The target is a bacterial hemerythrin-like domain-containing protein.

Target sequence: MNTATGVLRQEHDAILRMLEVAEAVARQLDRGENVPADTLAGLLEFFRLFADRCHHGKEEDLLFPLLEKKGLPRAGGPIGVMLGEHEDGRALVGQMAAAAEDYGKSDSTARRRWAEAARGYADLLRQHIHKENNVLFMVAESLLTDAEQAELARAFERVEEEKLGPGTHERLHALMDRLAAQVLSS

Starting minibinder sequence: MMSDIELFNRRLGELLSGESYEDDEEYKELERLTVEVAKKIKNGEPPEELKKFEEKLKRYKERLKQ

In silico complex, binder last:
Amino acid sequence: MNTATGVLRQEHDAILRMLEVAEAVARQLDRGENVPADTLAGLLEFFRLFADRCHHGKEEDLLFPLLEKKGLPRAGGPIGVMLGEHEDGRALVGQMAAAAEDYGKSDSTARRRWAEAARGYADLLRQHIHKENNVLFMVAESLLTDAEQAELARAFERVEEEKLGPGTHERLHALMDRLAAQVLSS
Amino acid sequence: MMSDIELFNRRLGELLSGESYEDDEEYKELERLTVEVAKKIKNGEPPEELKKFEEKLKRYKERLKQ
């Protein structure tokens, strides 16, 4: 049976794979290599839809409120910390987006700005994911019953449909595979 | 006075607000202790590990200031 925290852990693997891609692109930009604009656009799409709208959305709308009911308060506790890191990540994705737009306009600073934002985002999310996997989700698994896990997992499926819409989940997985093949196999 | 769960939640927030250090043995012990405390709270048992967690967290944070 797929638990809700198990679903989120699997999604973390996908995100970590794309962070590796983003870091490789940052190195390519540092070396002055030509990175296709479509590669930057694809990474932005993945981070905004898969990582933020869907994954963090499920945490923010479903998991975290349930943990609050179990006694993990938002203010002054672990939930508030994780929410703050989600906002920091959104800001870094915004910086990547702005740099990608300028890169398409041949702005001489865009390469450096994209690479710096991408490395910052990768560093933030690697630590965030580690803390979720090894601290917060372990606590959640200790607090939630099997029935609560199953109910939450069913709710995740509904949220995915609502936030992403038809066909988007499959398209994002195809995008992920394409980006990894294009960037990591070179 | 704070209950055990309120105190645990505050200290857990303090741990999560910092960077993770996967190769640091004191950090890894803090991770282990959070799980043990959470299990005790879930089972309605006194979380005796909470005092040890607080002491180790304090020393860990002091070490990082250097």
């Amino acid at each position: 049976m797929n638990t809700a925290t198990g679903v989120l852990r699997q999604e973390h693997d996908a995100i970590l794979r794309m962070l590796e891609v983003a870091e490789a692109v940052a190195r390519q930009l540092d070396r002055g290599e030509n990175v296709p604009a479509d590669t930057l656009a694809g990474l932005l799409e993945f981070f905004r839809l898969f990582a933020d709208r869907c994954h963090h959305g499920k945490e923010e709308d479903l998991l975290f409120p349930l943990l609050e009911k179990k006694g993990l308060p938002r203010a002054g506790g672990p939930i508030g910390v994780m929410l703050g890191e989600h906002e920091d990540g959104r800001a870094l994705v915004g910086q990547m987006a702005a740099a990608a737009e300028d890169y398409g306009k041949s702005d001489s600073t865009a390469r450096r700005r994209w690479a710096e934002a991408a490395r910052g985002y990768a560093d933030l999310l690697r630590q965030h994911i580690h803390k979720e996997n090894n601290v917060l989700f372990m606590v959640a698994e200790s607090l939630l019953t099997d029935a609560e896990q199953a109910e939450l997992a069913r709710a995740f499926e509904r949220v995915e449909e609502e936030k992403l819409g038809p066909g988007t989940h499959e398209r994002l997985h195809a995008l992920m595979d394409r980006l990894a093949a294009q960037v990591l196999s070179s | 006075m704070m209950s055990d769960i309120e105190l645990f939640n505050r200290r857990l927030g303090e741990l999560l607000s910092g960077e993770s250090y996967e190769d640091d043995e004191e950090y890894k012990e803090l991770e282990r202790l959070t799980v043990e405390v959470a299990k005790k709270i879930k089972n309605g048992e006194p979380p005796e590990e909470l005092k040890k967690f607080e002491e180790k967290l304090k020393r860990y944070k002091e070490r990082l200031k250097q």

All structures and outcomes here come from computation, not from experiment.

## Variant 1: p.Leu12Arg

The predicted affinity of the p.Leu12Arg variant, set against the starting design, comes out far behind. Leu12, in the binder's first helix, rests against target Pro78. With arginine there, the binder cannot be placed reliably on the target, so the new contacts are unknown. A likely reason is that a charged group is costly to bury against a nonpolar ring. The starting sequence remains our working design, the best so far and the basis for the next substitution.

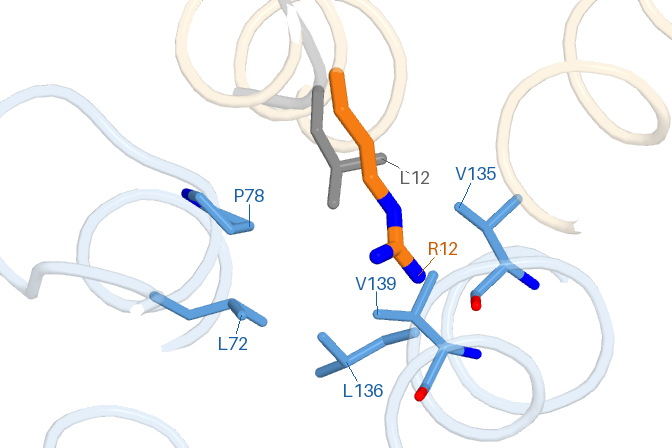
The p.Leu12Arg variant laid onto the earlier design's pose, with the old side chain gray, the new one orange, and target Leu72, Pro78, Val135, Leu136 and Val139 blue. Each close-up shows one of several predicted models, with close polar atoms joined by dashes; a bond that most other predictions lack is treated as absent in the text.

## Variant 2: p.Arg10Leu

Once p.Arg10Leu is introduced, the binder is predicted to hold neither more tightly nor more weakly. Position 10, in its first helix, only grazes target Gly76, whether it carries arginine or leucine. A hydrophobic side chain presumably gains little with so little surface to cover. Arg10 stays.

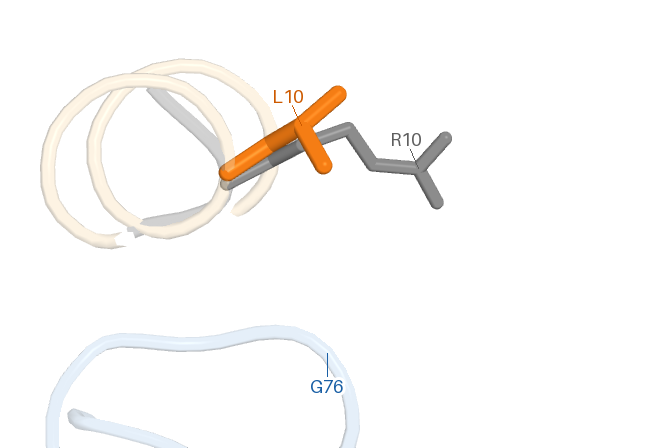
Binder substitution p.Arg10Leu beside target Gly76.

## Variant 3: p.Val35Arg

If p.Val35Arg is engineered into this binder, the target is expected to find it much the same partner. Val35, in the binder's second helix, lies against target Met138, and arginine does too, plausibly through its hydrocarbon stem. Elsewhere, binder Phe8 gains contact with target Val139, while binder Ser17 leaves target Val81. The working design keeps valine.

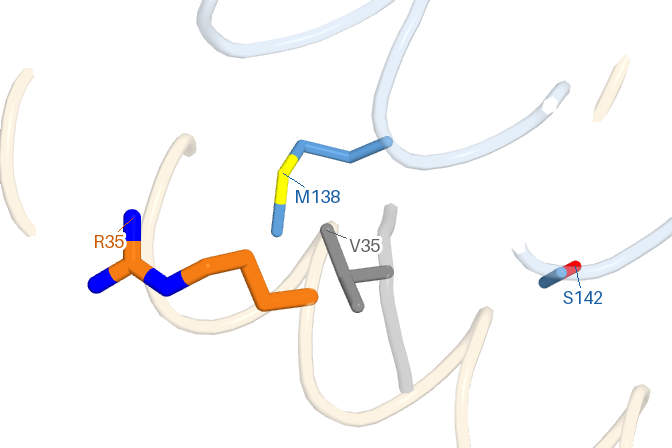
Binder substitution p.Val35Arg with target Met138 and Ser142.

## Variant 4: p.Lys42Ile

Our model suggests that p.Lys42Ile hinders recognition of the target. Lys42, in the binder's second helix, leans on target Ser142 and Leu143 and forms a hydrogen bond to the Ser142 backbone. Isoleucine preserves the packing, but its side chain cannot donate a hydrogen bond. That may explain the decline, although binder Asn9 also loses contact with target Leu72. Lys42 is retained.

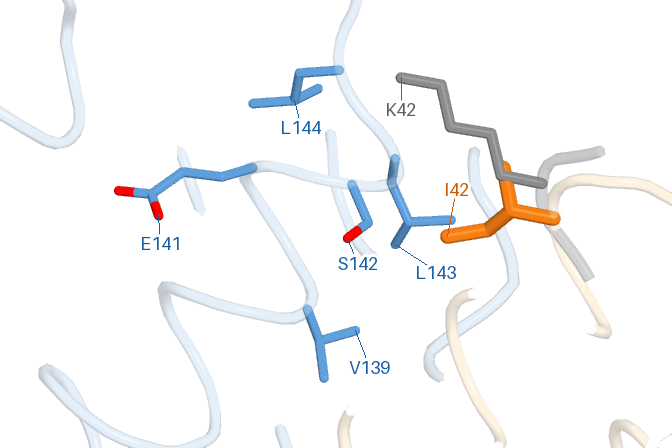
Binder substitution p.Lys42Ile with target Val139, Ser142, Leu143 and their neighbors.

## Variant 5: p.Lys39Gln

In predicted affinity, p.Lys39Gln comes out even with the working design. At this site in the binder's second helix, lysine and glutamine both merely brush target Ser142, so the positive charge appears to contribute little. The substitution is not carried forward.

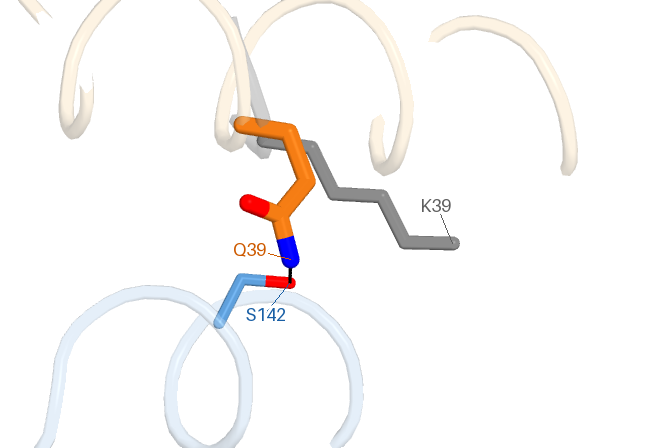
Binder substitution p.Lys39Gln beside target Ser142.

## Variant 6: p.Ser20Pro

Once p.Ser20Pro is introduced, the design becomes a tighter binder in the prediction. Ser20, in the loop between the binder's helices, makes a backbone hydrogen bond to target Gln127 and touches target His130. Proline gives up that bond but fits against target Gln127, His130 and Lys131, and binder Phe8 picks up target Val139.

Proline's ring offers nonpolar surface and restricts the backbone, so broader packing and a stiffer loop may together outweigh the lost bond. Pro20 enters the working design.

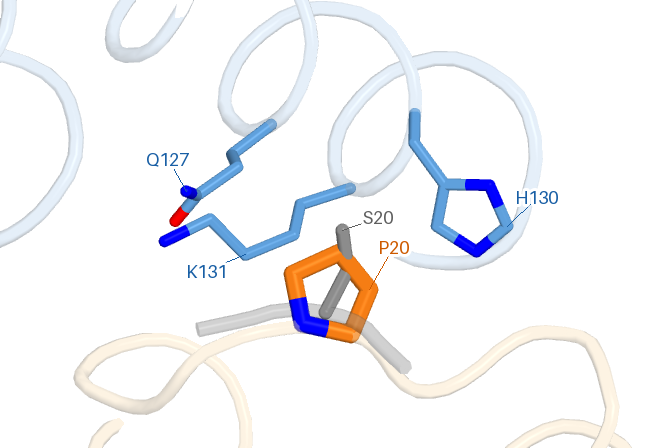
Binder substitution p.Ser20Pro with target Gln127, His130 and Lys131.

## Variant 7: p.Arg10Ser

With p.Arg10Ser built into the binder, the target is predicted to find it an essentially unchanged partner. Serine, like arginine, scarcely reaches target Gly76. Charged, hydrophobic and small polar side chains have now fared alike here, which suggests a peripheral position. The working design keeps Arg10.

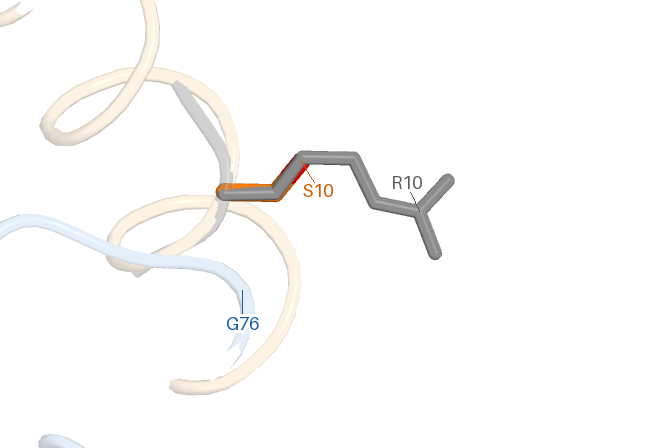
Binder substitution p.Arg10Ser beside target Gly76.

## Variant 8: p.Pro20Ala

The model indicates that p.Pro20Ala impairs recognition of the target. Alanine restores the backbone hydrogen bond to target Gln127 and still meets His130, but it loses proline's packing against Gln127 and Lys131. Binder Ile5 also parts from target Gly71. Alanine thus reproduces serine's contacts and likewise trails proline, supporting the idea that the ring is worth more than the bond. Pro20 stays.

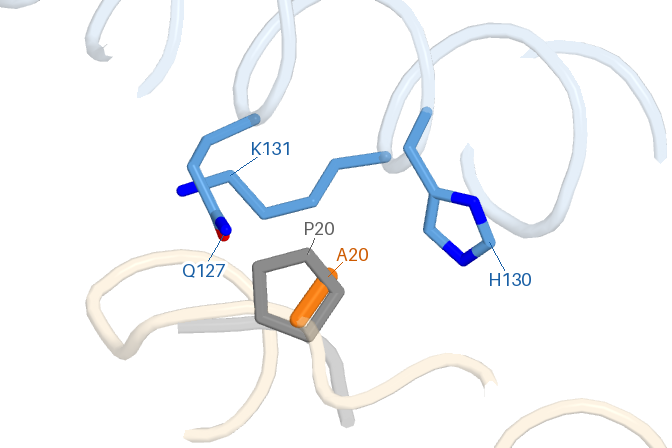
Binder substitution p.Pro20Ala with target Gln127, His130 and Lys131.

## Variant 9: p.Glu31Asp

Set against the working design, the computed affinity of p.Glu31Asp falls far behind. Glu31, in the binder's second helix, hydrogen-bonds to target His130 and lies against target Val135. Aspartate loses the bond and only skims target Asn134 and Val135. It has the same charge but is one methylene shorter, so the problem is probably reach. Even a conservative substitution can be costly when a bond depends on geometry. Glu31 is retained.

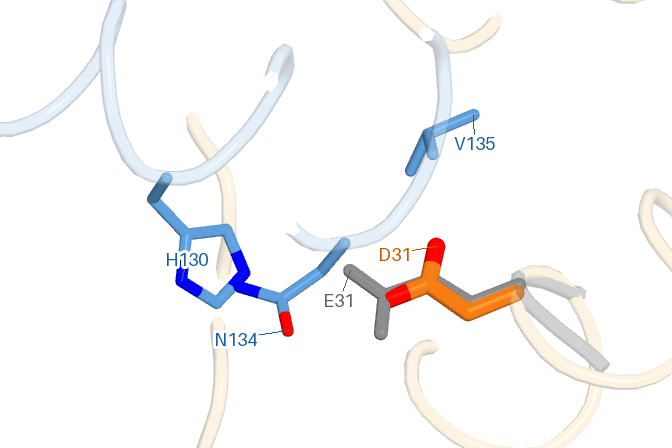
Binder substitution p.Glu31Asp with target His130, Asn134 and Val135.

## Variant 10: p.Val35Glu

With p.Val35Glu in place, the design is predicted to become a tighter binder. Glutamate sits against target Met138, as valine did. Elsewhere, contacts are lost: the hydrogen bond from binder Glu22 to target His130, the packing of binder Thr34 against target Val135, and the bond from binder Lys42 to the target's Ser142 backbone.

These contacts do not explain the gain. Since arginine here made no clear difference in an earlier background, negative charge may help, but no salt bridge is seen. Glu35 joins Pro20 in the working design.

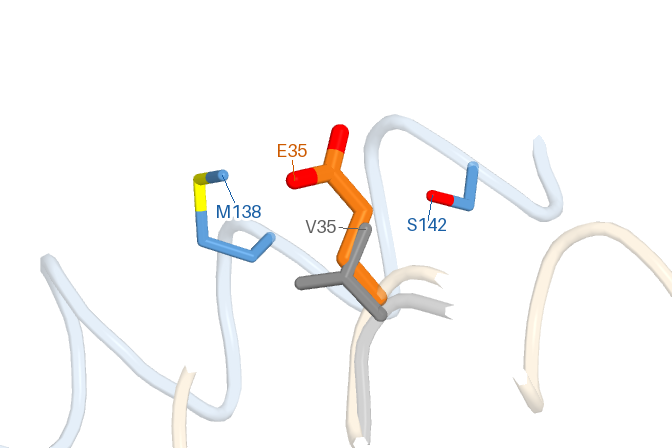
Binder substitution p.Val35Glu with target Met138 and Ser142.

## Variant 11: p.Leu16Met

If p.Leu16Met is engineered in, the target is expected to find the binder neither a tighter nor a looser partner. Leu16, in the binder's first helix, nestles among target Pro78, Met82, Lys131 and Val135, and its backbone hydrogen-bonds to that lysine. Methionine keeps all of this and also reaches target Leu136. The cost of ordering a more flexible side chain may cancel the added contact. The substitution is not adopted.

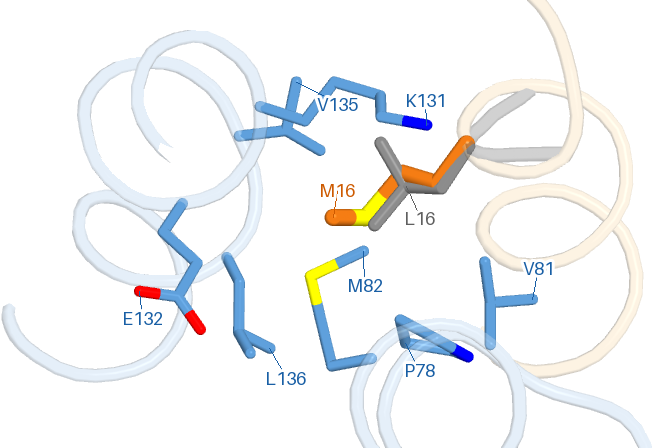
Binder substitution p.Leu16Met among target residues including Pro78, Met82, Lys131, Val135 and Leu136.

## Variant 12: p.Glu31Trp

Our model suggests that p.Glu31Trp severely hinders recognition. Tryptophan presses against target His130 and Asn134, but glutamate's hydrogen bond to His130 and its contact with target Val135 disappear. Binder Glu22 regains its own bond to target His130 without rescuing the variant. Taken with the aspartate result, this points to a need for a well-placed polar group at binder position 31, which bulk does not replace. Glu31 stays.

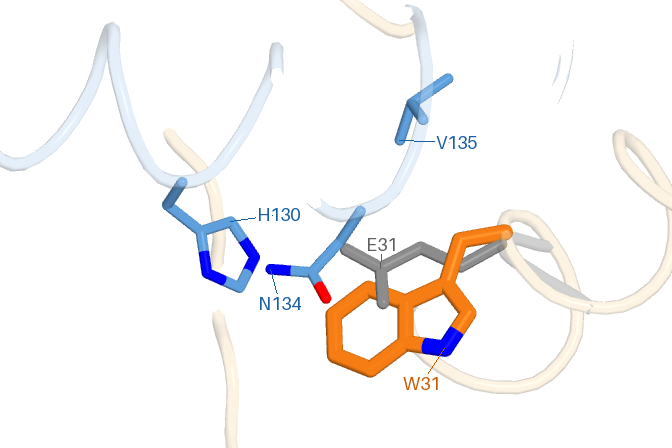
Binder substitution p.Glu31Trp with target His130, Asn134 and Val135.

## Variant 13: p.Leu16Phe

The modelled affinity of the p.Leu16Phe variant comes out ahead of the working design. Phenylalanine keeps leucine's contacts, including the backbone bond to target Lys131, and extends to target Val81 and Leu136. Binder Thr34 returns to target Val135, while binder Gly18 loses its backbone bond to target Lys131.

Methionine also reached target Leu136, with no benefit. The aromatic ring may do better because it covers more of this largely hydrophobic patch with fewer rotatable bonds to immobilize. Phe16 is carried forward.

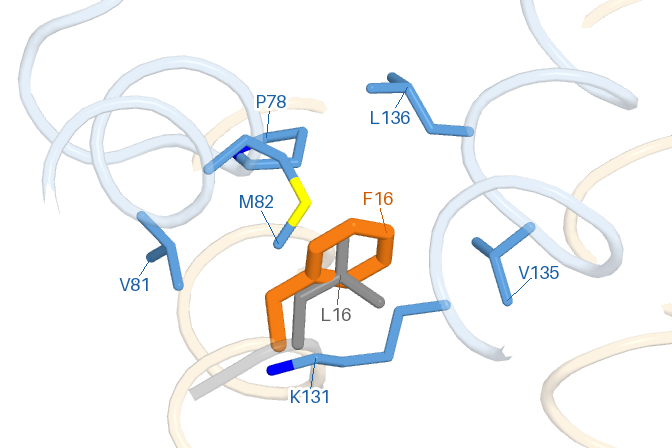
Binder substitution p.Leu16Phe among target Pro78, Val81, Met82, Lys131, Val135 and Leu136.

## Variant 14: p.Ile5Trp

Once p.Ile5Trp is introduced, predicted binding becomes much weaker. Ile5, early in the binder's first helix, rests on Gly71 and Leu72 in a target loop. Tryptophan keeps these contacts, hydrogen-bonds to the Gly71 backbone and reaches target Leu143. However, binder Phe8 loses target Val139, and binder Asn9 loses the bond it makes to the target's Pro73 backbone in the working design. The large indole may gain its local contacts by displacing the neighboring stretch of helix. Ile5 is retained.

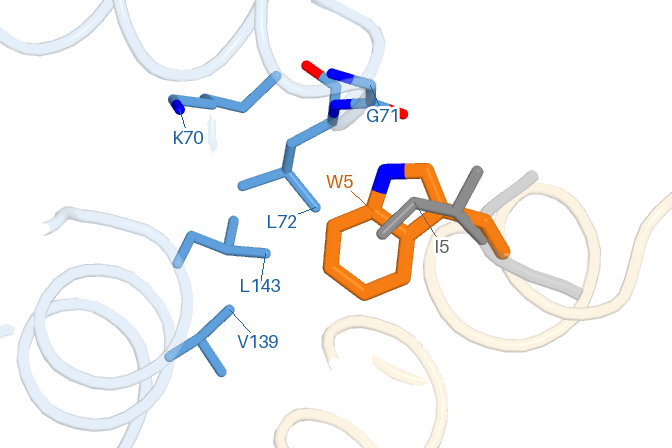
Binder substitution p.Ile5Trp with target Lys70, Gly71, Leu72, Val139 and Leu143.

## Variant 15: p.Lys42Val

If the binder carries p.Lys42Val, the target is predicted to find it about the same partner. Binder Lys42 now contacts only target Leu143. Valine touches both Ser142 and Leu143, while binder Glu31 and Ala38 lose their packing against target Val135 and Val139, respectively.

Why is valine tolerated when isoleucine was not? Lysine's hydrogen bond already disappeared with p.Val35Glu, so there may be less to lose, although the two replacements also differ in size. Lys42 stays.

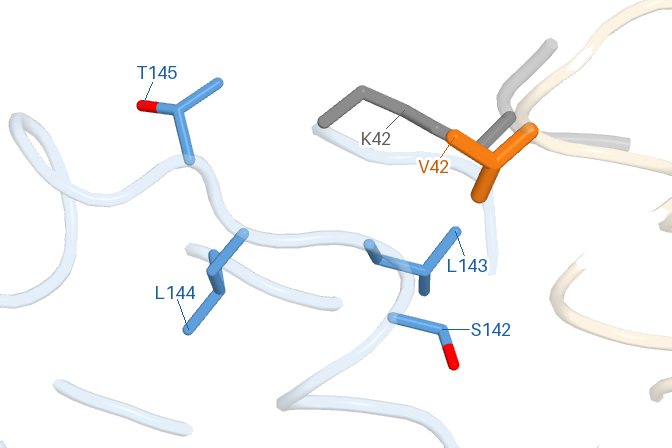
Binder substitution p.Lys42Val with target Ser142, Leu143, Leu144 and Thr145.

## What the target wants from a binder

The best design overall combines p.Leu16Phe, p.Ser20Pro and p.Val35Glu. It is predicted to bind far better than the starting design, and its interface is modelled with confidence.

Final sequence: MMSDIELFNRRLGELFSGEPYEDDEEYKELERLTEEVAKKIKNGEPPEELKKFEEKLKRYKERLKQ

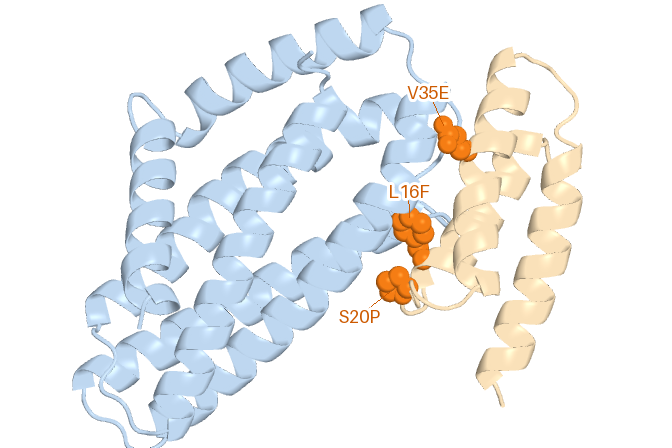
The final complex, with the target pale blue, the binder pale orange, and the substituted binder side chains Phe16, Pro20 and Glu35 as orange spheres.

Along the binder's first helix, the predictions favor nonpolar side chains sized to their sites: an aromatic ring at position 16 for the target patch around Pro78, Met82 and Val135, leucine at 12 against target Pro78, and isoleucine at 5 against target Gly71 and Leu72. In the binder's loop they favor proline at 20, facing target Gln127, His130 and Lys131.

On the binder's second helix they favor glutamate at 31, long enough to hydrogen-bond to target His130, and glutamate at 35 beside target Met138, for reasons that remain unclear. Binder Lys42 seems to matter when it bonds to the target backbone, whereas binder positions 10 and 39 are indifferent to the substitutions tried.

The changes to avoid, according to the predictions, are arginine at binder position 12, tryptophan's bulk at 5, a shorter acid or a large aromatic at 31, and trading the proline at 20 for serine or alanine.